Side-chain substitutions in a minibinder against a DUF1737 domain-containing protein

Target, a DUF1737 domain-containing protein or one domain of it: MKLYRYLTGPDDSAFCARVTKALNHGWELYEAPTMTFNGTHVIVGQAICKTIDENYDPEMDILDVLKNNA

Starting binder, 94 residues: GSSSSVSVAIDIPVYNASSLSPAQRAILERVLREMRAVDEEAVRRRYSADEFFRSVHRVSAALQRLLGSDFEIIAVLERDARRRPSARLVFPDQ

Co-folded model of the target and the binder:
């Protein structure tokens, strides 16, 4: 199945580290990054996608699947 | 080329977002309605994987502009017609 995640966070090195970790675990960037100003800070977003060798099951916990493929 | 039969649907569970302001909750509820509409359209028009993820991403980016807080959207596409893709909103612990 193919997974899509849209990550958001403050525009800082911790967010960059989250994206880098995902790239090192086989995720690929999807589309350009996005930015918005929430009145106090810049919030960034980056979509990532990954295909895994597992079939979708309505009974599965997608959050557990993501933890196992993070 | 080769075609797989793709049943495409978004099943977006509503999270309990008690930490959200009333304005943020209203935005979230509108975006969840838009995600369900993407799901219905994807099933009706038999979207390709590309069309589905582009549509999900358009809503994701709009949510980020409107909500202005940390969140994660999760969407799953299964290529088997017997299975449905789902999308989930996940909020980091706040």

The site centred on the target strand running from Met1 to Gly9. Binder strand 2 paired with it through backbone hydrogen bonds from Phe71, Ile73, Ala75 and Leu77. On one side, binder helix 2 laid Phe53, Val56, His57, Ser60 and Gln64 across a surface that included target Tyr4, Tyr6, Tyr30 and Thr34. On the other, binder Ile74 and Val76 reached Leu66 and Ile62 of a target helix.

All structures were computed, and the effect of each substitution was judged from the modelled interface rather than measured. Each step was compared with the baseline, the best design up to that point.

1. S60L/Q64I/L77Q was predicted to diminish binding. In binder helix 2, Leu60 gave up the serine's hydrogen bond to target Tyr4, and Ile64 lost the glutamine's bonds to target Thr34 and the Ile43 backbone. Binder Gln77 preserved the strand pairing with target Lys2. The changes in the helix were a plausible cause, but their effects could not be separated. The starting design remained the baseline.

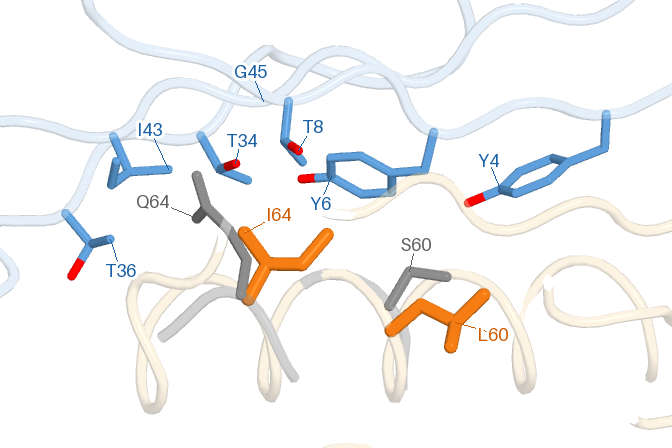
Q64I and S60L near target Tyr4, Tyr6 and Thr34, with old side chains in gray, new ones in orange and target residues in blue. Here and below, any dashes link polar atoms that lie close in one sampled model; the text goes by what most predictions agree on, which may be fewer bonds.

2. With I73V, predicted affinity rose. This strand 2 residue kept its backbone pairing with target Tyr6, and the valine, though one carbon smaller, now packed against target Tyr4 and Tyr6. A shorter branched side chain probably let the strand settle more comfortably against the rings. Val73 was carried forward.

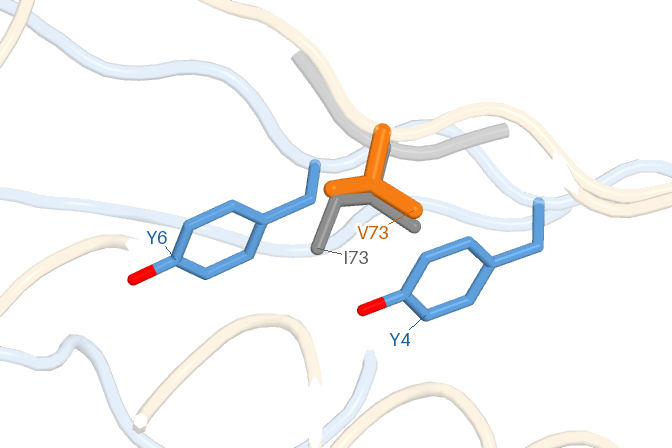
I73V beside target Tyr4 and Tyr6.

3. F53I/G68Q/E72F left predicted affinity about the same, and the baseline was kept. On helix 2, Ile53 retained the phenylalanine's contacts with target Lys2, Tyr4 and Tyr30 but not Leu3, while loop residue Gln68 only grazed the target. On strand 2, Phe72 forfeited the glutamate's salt bridges to target Arg5 and Arg18. The binder also shifted position, and the contacts did not explain why these losses were tolerated.

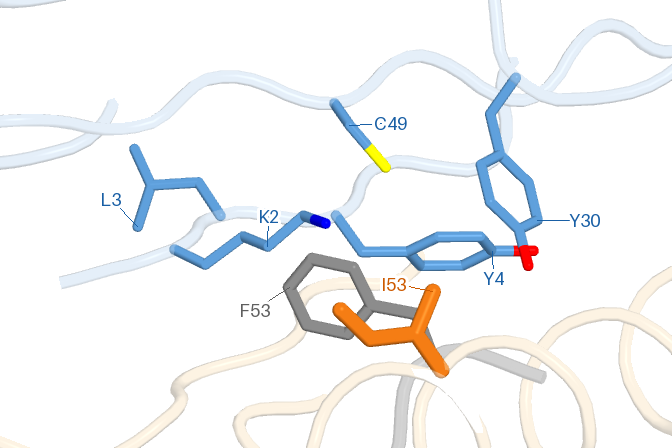
F53I among target Lys2, Leu3, Tyr4 and Tyr30.

4. Predicted affinity fell with R54E/Q64A/S86I, which was set aside. Binder Glu54 kept the backbone hydrogen bond to target Tyr30, and Ile86 on strand 3 gained contact with target Tyr56. Binder Ala64 still touched target Tyr6 but was too short to reach Thr34, Thr36 or Ile43, suggesting that an underfilled space there contributed to the decline.

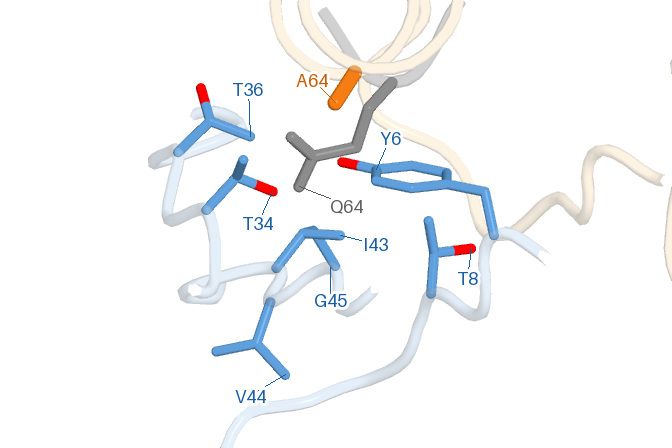
Q64A facing target Tyr6, Thr34, Thr36 and Ile43.

5. I10M/A61R/I74V was predicted to boost binding greatly. On helix 2, Arg61 rested against target Thr34, which alanine had hardly reached. Binder Val74 held on to target Ile62 and Leu66 but lost Leu63, and position 10 on strand 1 made no lasting target contact with either side chain. The longer reach at 61 may have helped, as may altered packing within the binder. All three substitutions entered the baseline.

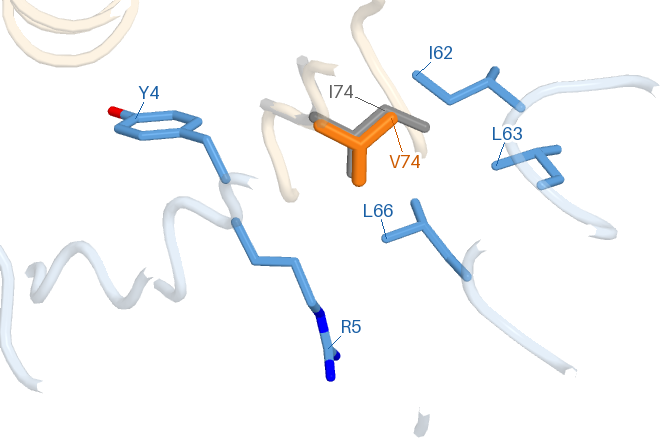
I74V near target Ile62, Leu63 and Leu66.

6. After S60I/G68Q/S69Q, predicted affinity fell sharply, and the baseline stood. Binder Ile60 still touched target Tyr6 but had no hydroxyl to offer target Tyr4. In the following binder loop, Gln68 met target Asn38, while Gln69 lost the serine's packing against target Thr8, Gly9 and Ile43. Crowding beside the tyrosines and a poorer loop fit were both possible causes.

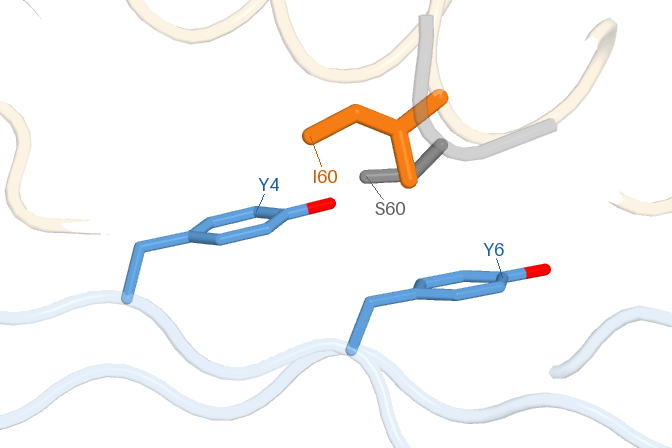
S60I next to target Tyr4 and Tyr6.

7. R61M/D80Q/R82P lowered predicted affinity and was not retained. Binder Met61 covered target Thr34 as arginine had. In the loop after strand 2, Gln80 lost the aspartate's hydrogen bond to target Asn55, Pro82 made no stable contact, and neighbouring Arg83 let go of target Asp57 and Pro58. Because proline restricts the backbone, it may have reshaped this loop.

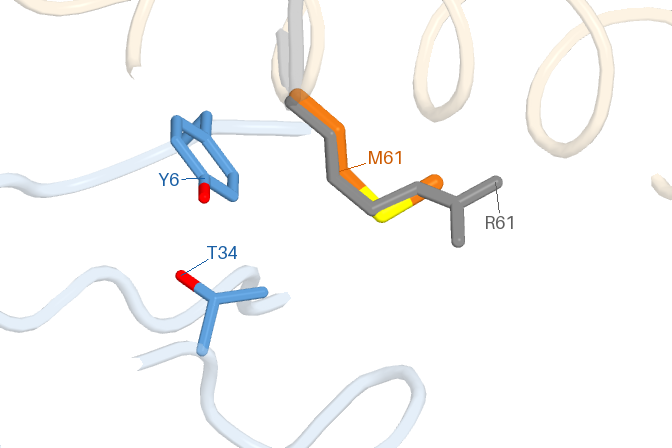
R61M alongside target Tyr6 and Thr34.

8. S60M/R79H/R88Y was predicted to diminish binding severely, so the baseline was unchanged. Binder Met60 lay against target Tyr4 and Tyr6 without the serine's hydrogen bond. On strand 3, Tyr88 traded a salt bridge with target Asp61 for packing against target Ile62, while binder His79 lost only a glancing contact with target Met1. Bulk at position 60 was again suspect, although the lost charge could have contributed.

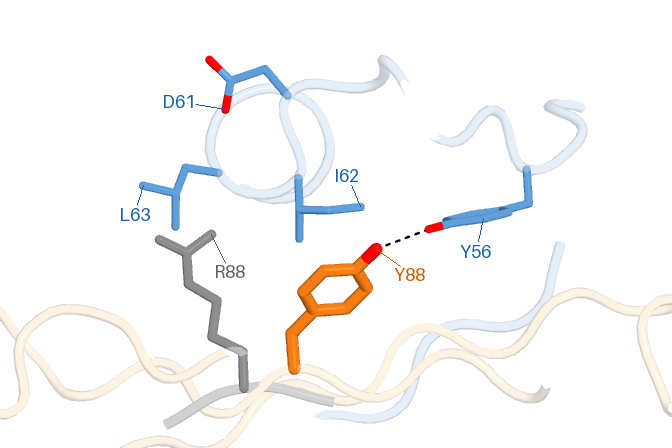
R88Y near target Tyr56, Asp61 and Ile62.

9. Predicted affinity rose with P13R/D70E/V74I. In the binder loop, Glu70 exchanged a backbone hydrogen bond to target Thr8 for packing against target Gly9 and Pro10. The restored Ile74 touched target Leu63 and Leu66, where valine had touched Ile62 and Leu66. Binder Arg13 brought a positive charge close to target Lys67, normally an unfavorable arrangement, so the benefit may have come from elsewhere. This variant became the baseline.

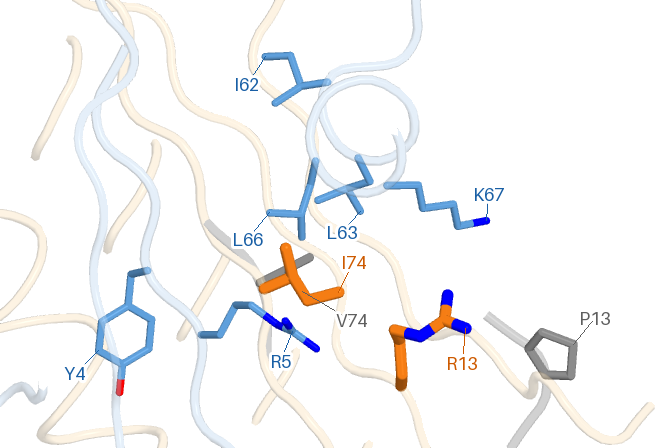
V74I and P13R with target Ile62, Leu63, Leu66 and Lys67.

10. S60A/V73A/I74V brought a fall in predicted affinity and was discarded. Each substitution trimmed a binder side chain: Ala60 lost the hydrogen bond to target Tyr4, Ala73 kept its backbone pairing but no longer packed against target Tyr4 and Tyr6, and Val74 lost target Leu63. Together with step 2, this suggested that valine was near the best size for position 73, though alanine was not tested alone.

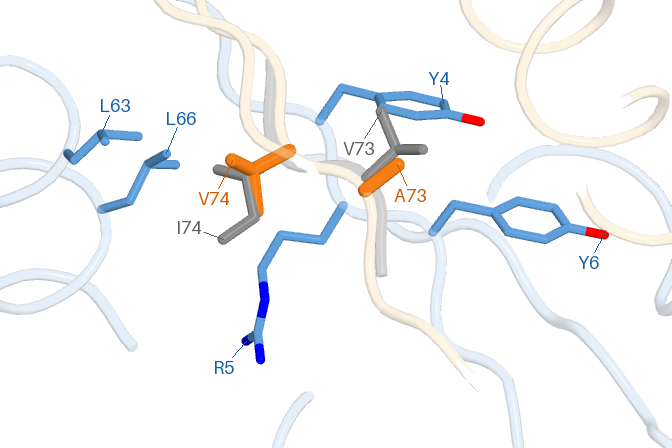
I74V and V73A with target Tyr4, Tyr6, Leu63 and Leu66.

11. With R65K/E70L/E72D, predicted affinity fell steeply, leaving the baseline in place. Binder Lys65 lost only a marginal contact with target Thr36, but Leu70 came away from target Gly9 and Pro10. The shorter Asp72 formed salt bridges with target Arg5 and Arg18 yet lost packing against target Leu7, and binder Phe71 lost its backbone pairing with target Thr8. This end of the paired strand appeared to have loosened despite the matched charges.

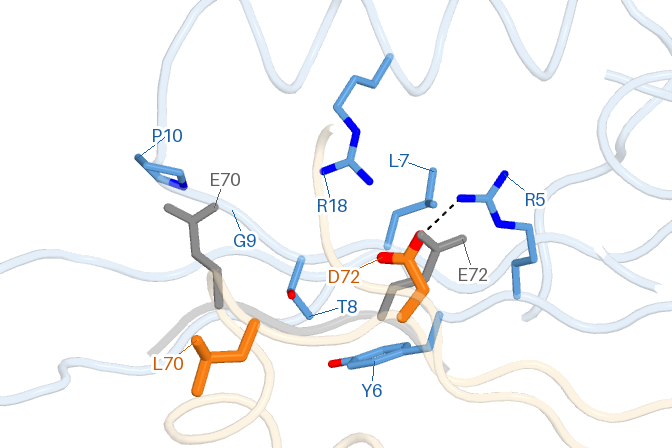
E72D and E70L near target Arg5, Leu7, Gly9, Pro10 and Arg18.

12. D50N made no appreciable difference to predicted affinity and was not adopted. Both side chains at this helix 2 position merely brushed target Tyr30. The hydrogen bond from binder Ser60 to target Tyr4 also disappeared from the model, a hint that this bond alone did not explain the earlier results at position 60.

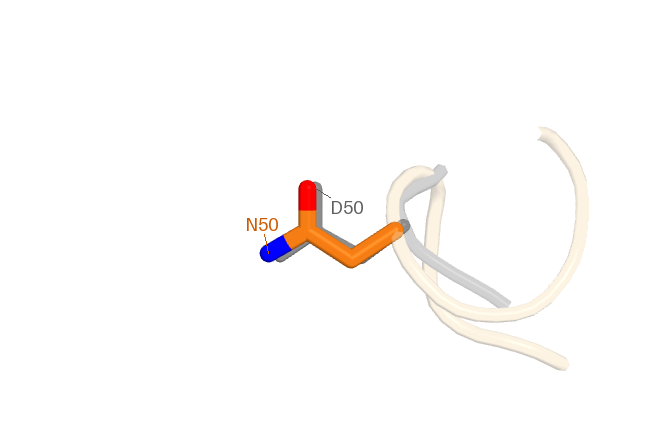
D50N, with no target residue near enough to be drawn.

13. Predicted affinity held roughly steady with R83Y, and the baseline stayed. In this binder loop, arginine had bonded to the backbone of target Pro58 and touched Pro58 and Ile62, whereas tyrosine lay against target Tyr56 and Pro58. Ring packing may have offset the lost bond. The salt bridge from binder Arg88 to target Asp61 vanished too, suggesting that it was dispensable.

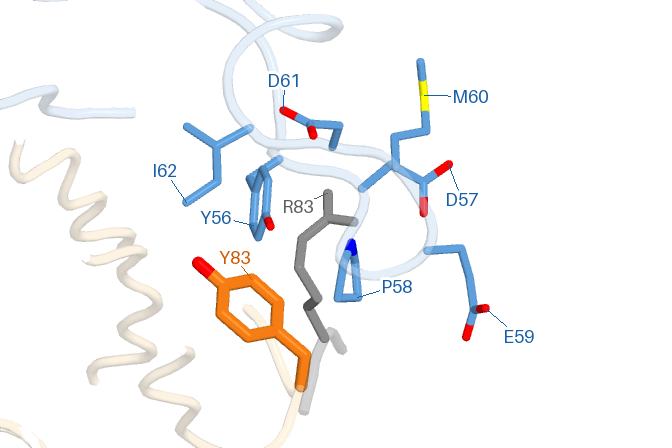
R83Y beside target Tyr56, Pro58 and Ile62.

14. Q64H/R82M/R83K was predicted neither to boost nor to diminish binding noticeably, and was not carried forward. Binder His64 preserved the glutamine's hydrogen bonds to target Tyr6, Thr34 and the Ile43 backbone, losing Thr36 but adding contact with Met35 and Val44. Binder Lys83 bonded to the backbone of target Tyr56 instead of Pro58, and binder Met82 had no settled partner. Similar interactions seemed to have replaced the old ones.

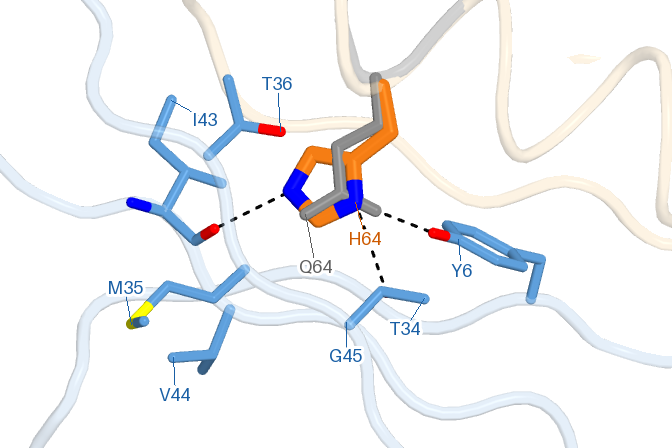
Q64H among target Tyr6, Thr34, Met35, Ile43 and Val44.

15. S60L/E70D/A81T produced a large fall in predicted affinity and was dropped. In the baseline, Ser60 had bonded to target Tyr4, Glu70 had rested against target Gly9 and Pro10, and Ala81 had made no consistent contact. The variant could not be placed reliably on the target, so its contacts were unknown. The outcome nevertheless agreed with the other enlargements of position 60.

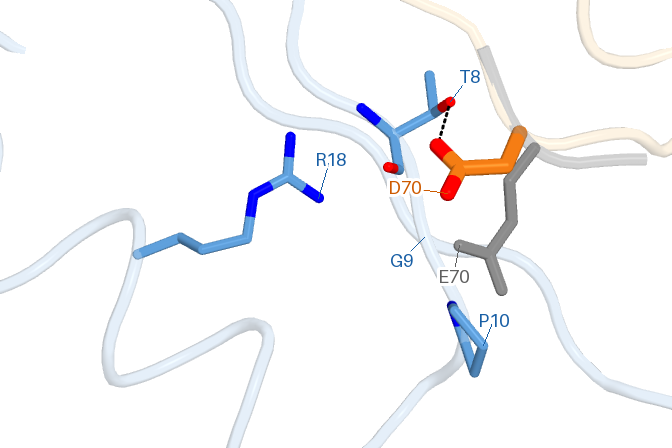
E70D near target Thr8, Gly9 and Pro10.

16. Q64L left predicted affinity essentially level, and glutamine was retained. Binder Leu64 could form none of the glutamine's side-chain hydrogen bonds, but it packed broadly against target Tyr6, Thr8, Thr34, Met35, Thr36 and Ile43. Nonpolar contact evidently could stand in for polar bonding here, which made the loss of those bonds an unlikely sole explanation for steps 1 and 4.

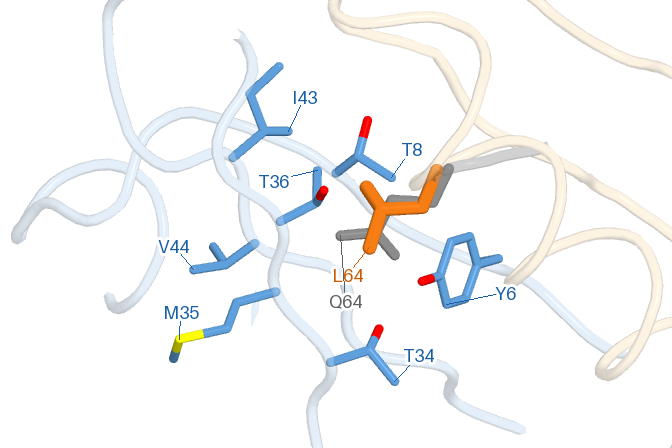
Q64L against target Tyr6, Thr8, Thr34, Thr36 and Ile43.

17. R13L/V56E/L77I was predicted to diminish binding greatly and was rejected. Binder Leu13 removed the like charge near target Lys67 and touched target Leu63, while binder Ile77 maintained the backbone pairing with target Lys2. On helix 2, Glu56 largely lost the valine's contact with target Tyr4. Placing a carboxylate at this nonpolar contact was a likely penalty, although it was not isolated.

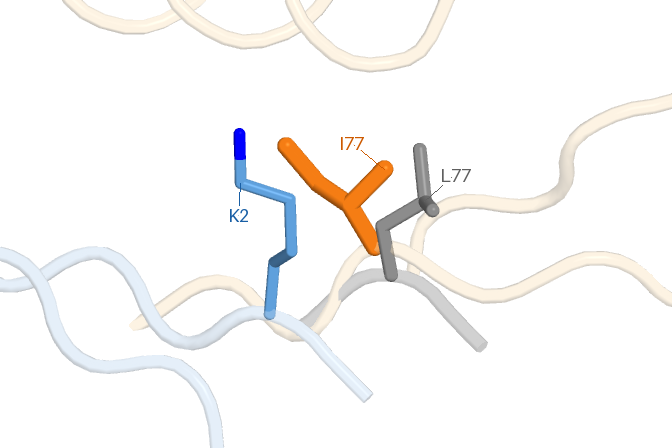
L77I opposite target Lys2.

18. With R79T, predicted affinity was about unchanged, and the baseline was kept. Neither arginine nor threonine at this position on strand 2 engaged the target consistently, which probably explained the indifference to size and charge.

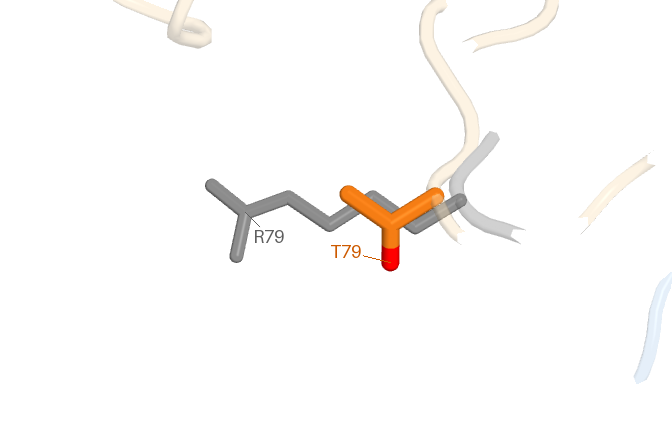
R79T, with no target residue close enough to show.

19. Predicted affinity fell heavily with H57V/E70S/A75W, and the baseline stood. Binder His57 had hydrogen-bonded to target Tyr4 and nestled among Tyr4, Tyr6, Tyr30 and Glu31. Binder Ala75 had paired with and packed against target Tyr4, and Glu70 had met target Gly9 and Pro10. The variant gave no trustworthy arrangement of the complex, so a gap at 57 or a clash from tryptophan at 75 remained conjecture.

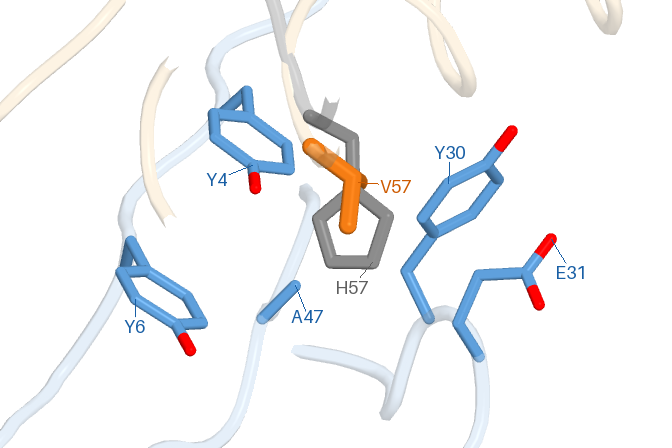
H57V among target Tyr4, Tyr6, Tyr30 and Glu31.

The best design overall came from step 9 and differed from the start by I10M/P13R/A61R/D70E/I73V, position 74 having returned to isoleucine. Its predicted affinity was far higher than that of the start, and its interface was modelled with confidence.

Final binder: GSSSSVSVAMDIRVYNASSLSPAQRAILERVLREMRAVDEEAVRRRYSADEFFRSVHRVSRALQRLLGSEFEVIAVLERDARRRPSARLVFPDQ

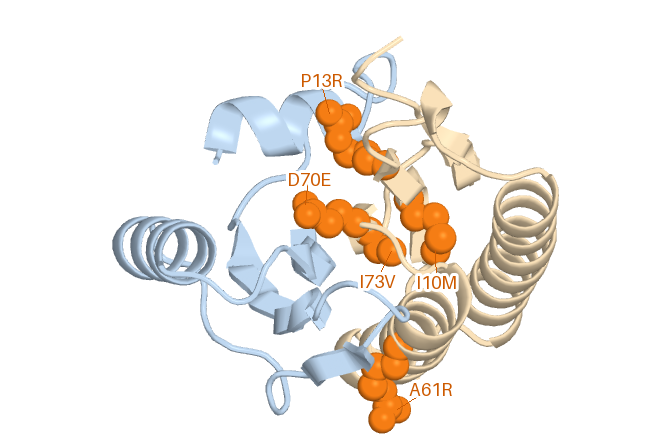
The final complex, with the target in pale blue, the binder in pale orange and side chains that differ from the start as orange spheres.

The predictions favored a binder that paired its backbone with the target's first strand through positions 71, 73, 75 and 77 and fitted closely around target Tyr4 and Tyr6. Valine at 73 was the only substitution shown to help on its own. Around it, the best design kept aromatic Phe53, nonpolar Val56, hydrogen-bonding His57 and small side chains at 60 and 75. Position 64 accepted glutamine, histidine or leucine, so filling that space seemed to matter more than polarity. Further out, the favored combination placed Arg61 against target Thr34, Glu70 against target Gly9 and Pro10, and a branched nonpolar residue at 74 against the target helix. Binder positions 50, 79 and 83 tolerated the single changes tried.

The predictions argued most consistently against replacing binder Ser60, since every variant that did so fared worse, though always alongside other substitutions. With the same caution, they disfavored alanine at 64 or 73, a negative charge at 56, loosening the segment from 70 to 72, and combining a smaller residue at 57 with a bulky one at 75.